# Designing a minibinder for a DUF4843 domain-containing protein

The target was a DUF4843 domain-containing protein from Sphingobacteriaceae.

Target sequence: MKTKIYLLLLTLISISSISCMKNRDNIYTGPDVVEFVPLTASVKKGTTAAPGTAVATVQLVGHQKSVDTEITYEVAATSTGTLGTHFSLSGTTGKVIIPANSSAATITVTAIPANIATGTRTVVLNLVGNSSIAPSANYKTYTLTITQ

Starting binder sequence: QEEQEEQQRIQQLIDRLRRAYPDADEDELREQLEEQVREYQGQGYGIHYIFRALDIQVMMVIAQQQQ

Every structure described here, and every gain, loss or neutral effect, was a computational estimate and not a measurement.

## The binder's loops and helix 3

The first step was D23->N, at a binder loop residue that had no steady contact with the target. The modelled interface was essentially unchanged. The pose shifted, but N23 found no partner either, suggesting that the charge here mattered little.

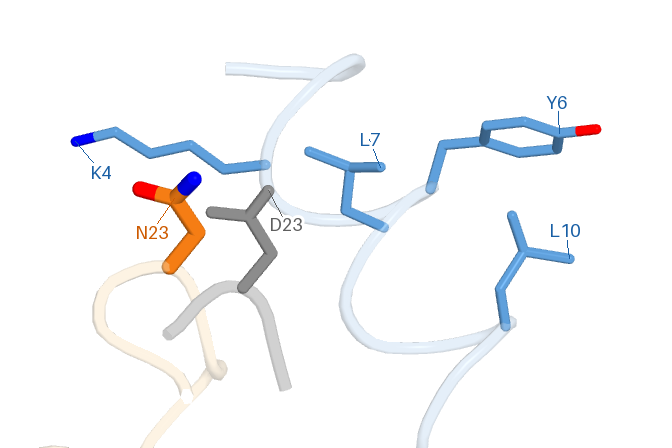
D23->N near target K4, Y6, L7 and L10, with the old side chain in gray, the new one in orange and target residues in blue. These views use one predicted model apiece and draw its polar contacts as dashes; the description keeps to bonds found in a majority of the models.

Next came G46->N, in the loop leading into helix 3, where the glycine's backbone hydrogen-bonded to that of target G62. The modelled interface improved, and this became the parent sequence. N46 kept the backbone bond, added hydrogen bonds to the backbone of target L60 and G62, and packed against target Q64. In the shifted pose, binder H48 traded packing on target S103 for a hydrogen bond, and binder Y49 bonded to the backbone of target G30. A short amide probably suited the exposed backbone groups here, which glycine had no side chain to reach.

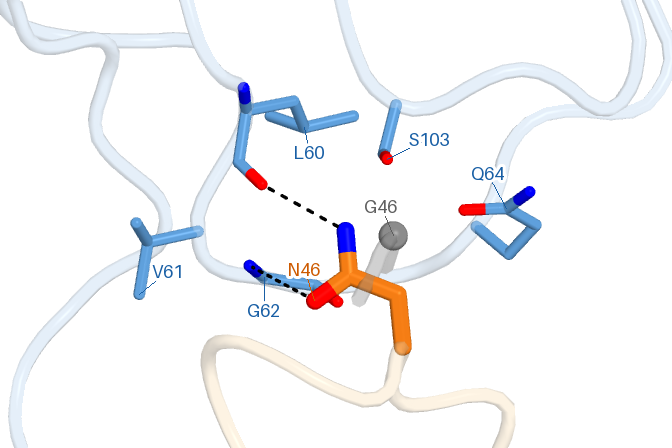
G46->N with target L60, V61, G62, Q64 and S103.

R52->I replaced a helix 3 arginine that formed a salt bridge with target E35 and lay against target V61. This was predicted to impair binding severely, and no reliable pose emerged. Isoleucine has neither the reach nor the positive charge to pair with E35, a likely reason for the loss.

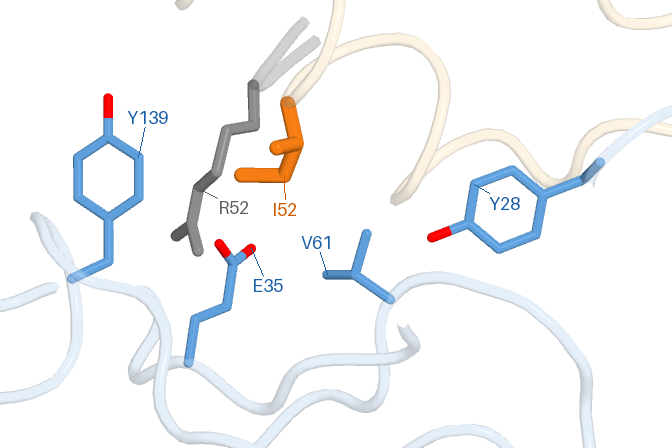
R52->I with target Y28, E35, V61 and Y139.

N46->H exchanged the asparagine that bonded to the backbone of target L60 and G62 and rested on target Q64. The result was far inferior by the score, with no confident placement of the binder. Since glycine had been tolerated, lost side-chain bonds seemed only part of the story. The larger ring may not have fitted so close to the target's backbone.

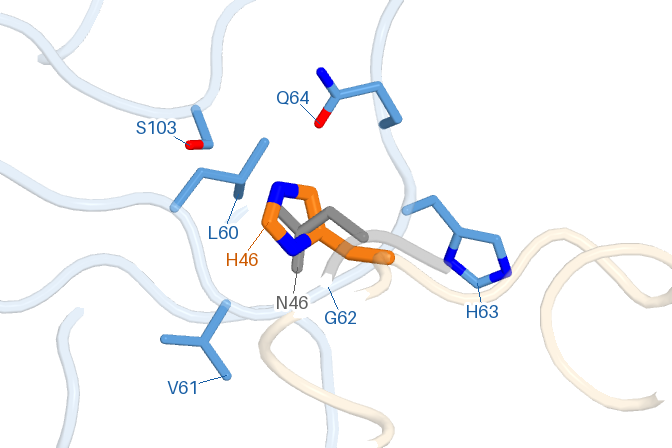
N46->H, laid onto the earlier design's pose, with target L60, V61, G62, H63, Q64 and S103.

One position earlier, Y45->H changed a loop tyrosine that packed against target G62 and H63. Predicted binding stayed about level. H45 covered the same residues, so either flat ring apparently served. The pose moved and binder Q57 met target N26, I27 and Y28, without any net benefit.

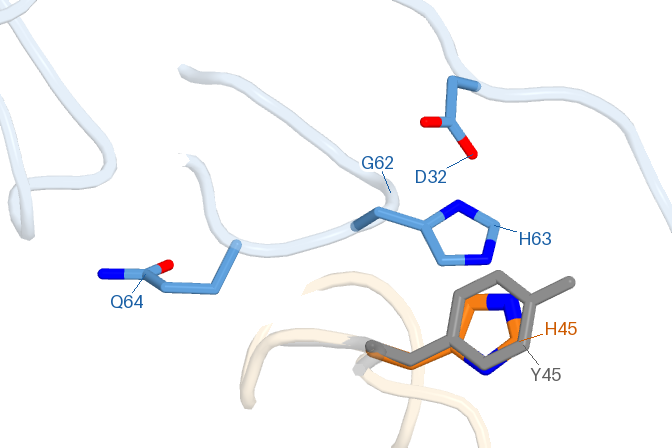
Y45->H with target D32, G62, H63 and Q64.

## Helix 2 and its flanking loops

In helix 2, Y40->I replaced a tyrosine that had no steady target contact in the parent sequence. The modelled interface deteriorated. I40 made no contact either, but the pose shifted and binder Y49 lost its hydrogen bond to target G30. The effect may have been indirect, perhaps through the binder's own packing.

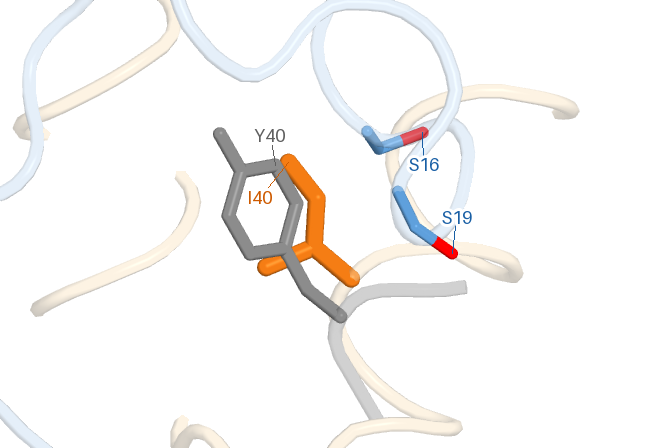
Y40->I with target S16 and S19.

E28->D shortened another helix 2 residue with no lasting hold on the target. It scored about the same as the parent sequence. Although the pose changed, D28 also stayed unengaged, as might be expected for a conservative swap outside the interface.

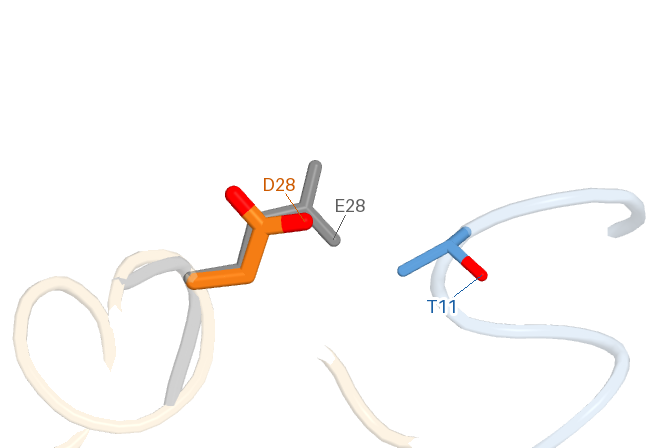
E28->D with target T11, the old binder laid onto the new pose.

The step A24->V enlarged a loop alanine that only grazed target I5. Predicted binding hardly changed. V24 packed against target L9, but this small hydrophobic contact apparently added too little to matter.

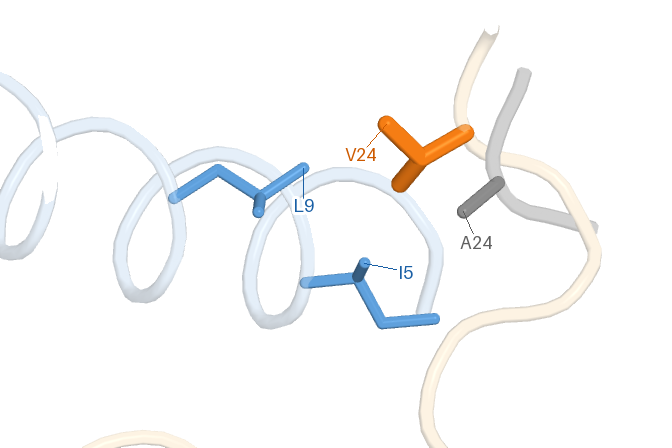
A24->V with target I5 and L9.

N46->P put proline in place of the asparagine that hydrogen-bonded to target L60 and G62. The modelled interface deteriorated sharply, leaving no dependable pose. Proline cannot donate hydrogen bonds and restricts the backbone, so it probably disrupted the loop's close pairing with the target.

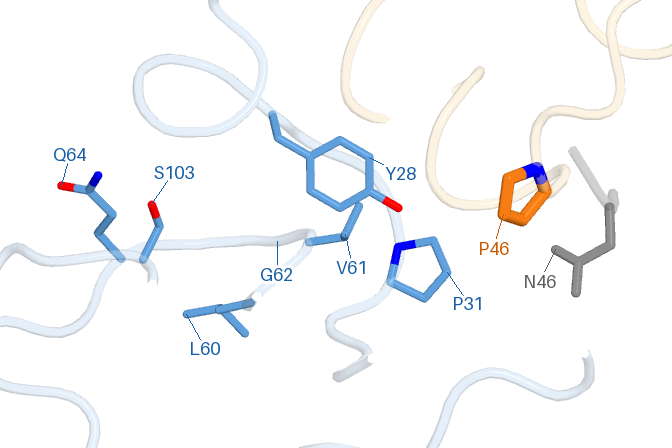
N46->P with target Y28, P31, L60, V61, G62, Q64 and S103.

D23->W placed a large aromatic at the loop position where aspartate had no regular partner. The effect on predicted binding was neutral. W23 leaned on target S16 in a shifted pose. With aspartate, asparagine and tryptophan all faring alike, this position appeared to contribute little.

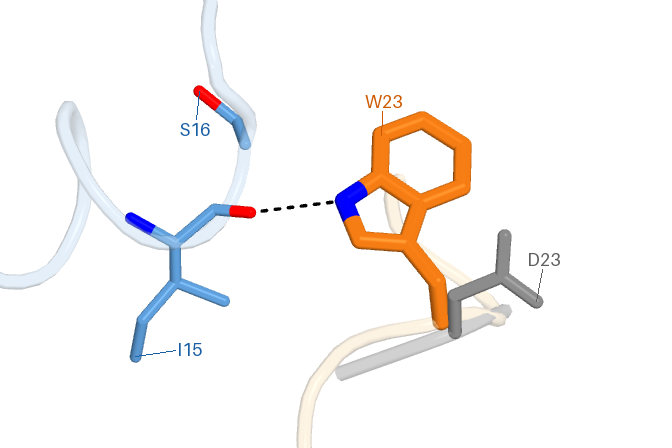
D23->W with target I15 and S16, the old binder laid onto the new pose.

## Helix 3 and the loop after helix 1

Q57->E introduced a negative charge in helix 3, where the glutamine had only brushed target L12. The design was superior by the score and became the new parent sequence, keeping N46. E57 formed a salt bridge with target R24, hydrogen-bonded to the backbone of target Y28, and packed against R24, I27 and Y28. As the pose shifted, binder L17 and L33 settled on target M21, and binder Q32 on target K22. Glutamate is about the size of glutamine, so its charge was the likely advantage, perhaps holding this long target loop against the binder.

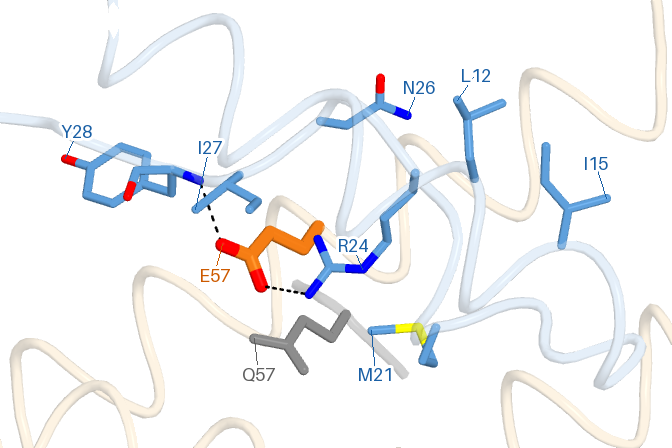
Q57->E with target L12, I15, M21, R24, N26, I27 and Y28.

A helical turn earlier, A53->V added bulk to an alanine that sat against target Y28. The replacement was predicted to impair binding greatly. V53 still touched Y28, and binder R52 and V61 gained contacts with target Y28 and L12, respectively. However, the shifted binder lost the packing of L17, L33 and Q32 on target M21 and K22. The branched side chain may have prevented a close approach.

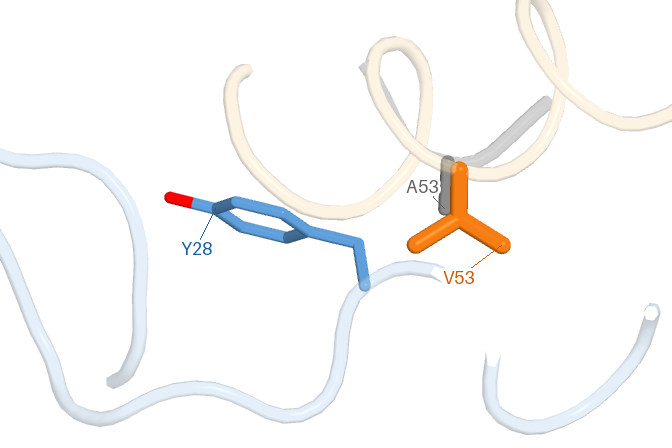
A53->V with target Y28, the old binder laid onto the new pose.

Y21->F removed the hydroxyl from a binder loop tyrosine that rested on target C20. The modelled interface was neither better nor worse. F21 kept that contact, suggesting that the hydroxyl was dispensable, and binder R52 picked up packing on target Y139.

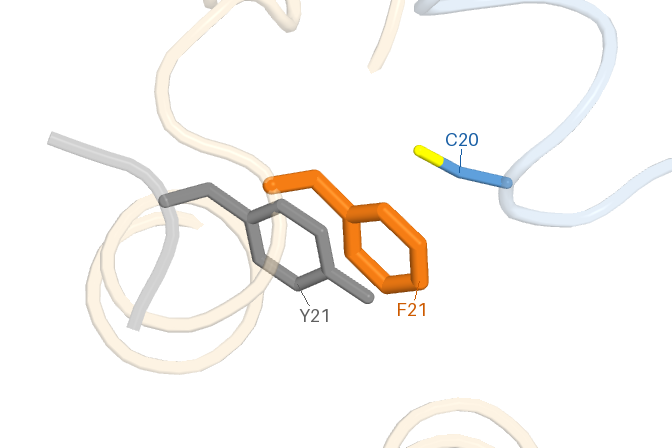
Y21->F with target C20.

Back in helix 3, Y49->V replaced a tyrosine that packed against target Y28, G30, V61 and G62 and hydrogen-bonded to the G30 backbone. The variant was far inferior by the score and could not be placed with confidence. The tyrosine had bridged two stretches of the target chain, and valine was presumably too short to do so, besides lacking a hydroxyl.

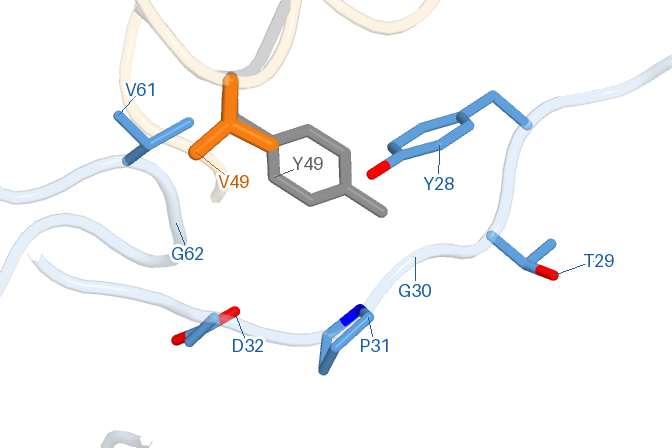
Y49->V, laid onto the earlier design's pose, with target Y28, T29, G30, P31, D32, V61 and G62.

## Side chains on helices 2 and 3

Q32->Y changed a helix 2 glutamine that hydrogen-bonded to target S19 and the M21 backbone while packing along S19, M21 and K22. This was predicted to impair binding. Y32 lay against target I13 instead, and the pose shifted. Binder R52 gained packing on target Y28, but binder L17 and L33 left target M21, and E57 no longer packed on target R24. The ring probably could not reproduce the slim amide's bonds to this loop.

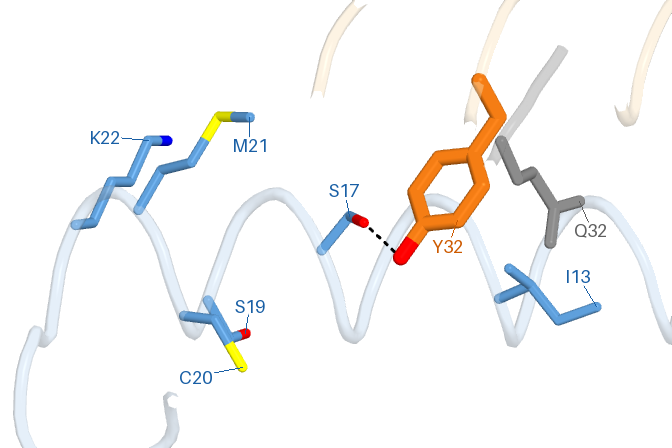
Q32->Y with target I13, S17, S19, C20, M21 and K22.

With A53->W, tryptophan took the place of the helix 3 alanine facing target Y28. The modelled interface deteriorated greatly. W53 still contacted Y28, and binder Y49 gained a hydrogen bond to that residue's backbone, but the pose moved and the packing on target M21 and K22 by binder L17, L33 and Q32 was lost. Valine had cost the same contacts, which pointed to a shortage of room at position 53.

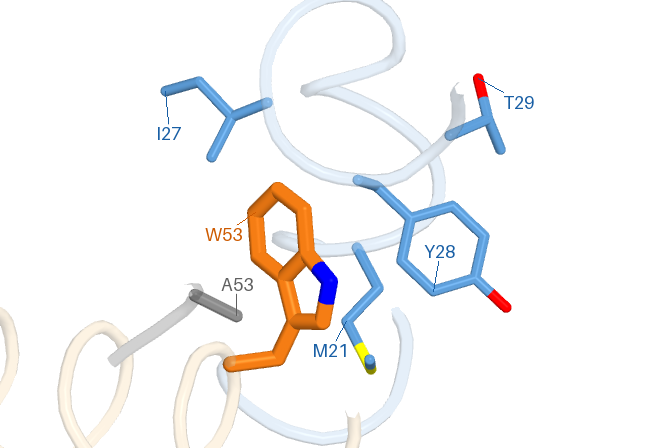
A53->W with target M21, I27, Y28 and T29.

Q64->T altered a glutamine near the end of the binder's helix 3 that made only glancing contact with target N26. The score showed no real difference. T64 had no steady contact, and there had apparently been little to lose.

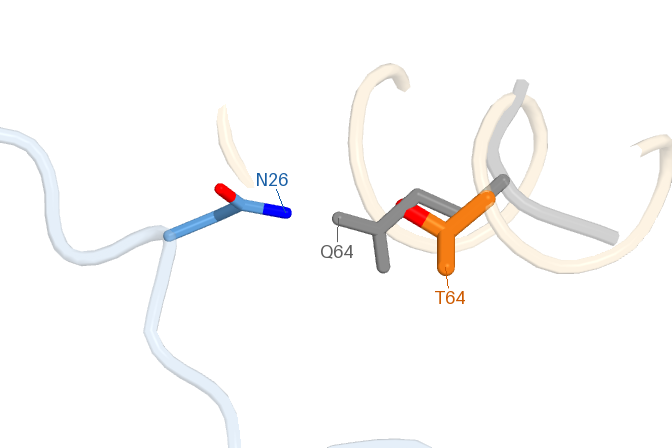
Binder Q64->T with target N26.

## What this target wants from a binder

The best design carried just G46->N and Q57->E. It was far superior to the start by the score, and its interface was predicted with confidence.

Final binder sequence: QEEQEEQQRIQQLIDRLRRAYPDADEDELREQLEEQVREYQGQGYNIHYIFRALDIEVMMVIAQQQQ

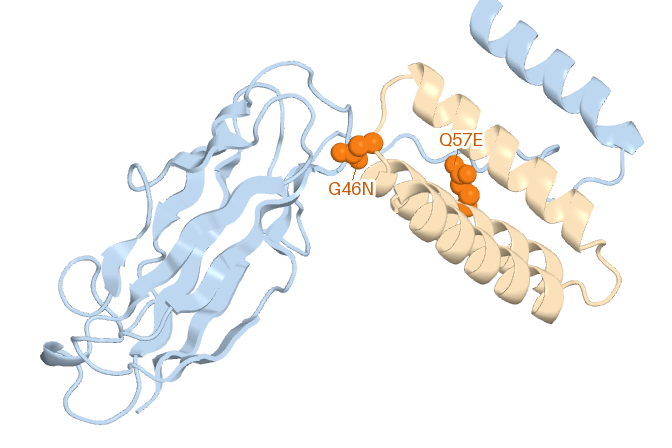
The final complex, with the target in pale blue, the binder in pale orange and the side chains that differ from the start as orange spheres.

The predictions favored a binder that gripped two neighboring regions. Around target L60 to Q64, they favored a small amide at binder position 46 to bond to the backbone, and accepted either tyrosine or histidine at 45. Nearby, binder Y49 supplied a large ring spanning target Y28, G30 and V61, while binder R52 supplied a long, positive side chain for target E35.

Along the target loop from S19 to Y28, they favored a negative charge at binder position 57 for target R24, a small alanine at 53 against target Y28, and glutamine at 32 for hydrogen bonding. Hydrophobic binder residues, including L17 and L33, surrounded target M21, though these were never varied. Binder Y40 was preferred over isoleucine, and in the final model it bonded to the backbone of target Y28.

The changes to avoid, by these predictions, were histidine or proline at binder position 46, short aliphatic residues at 49 or 52, extra bulk at 53 and tyrosine at 32. The replacements tried at 21, 23, 24, 28 and 64 made little difference to predicted binding, even when they added a contact.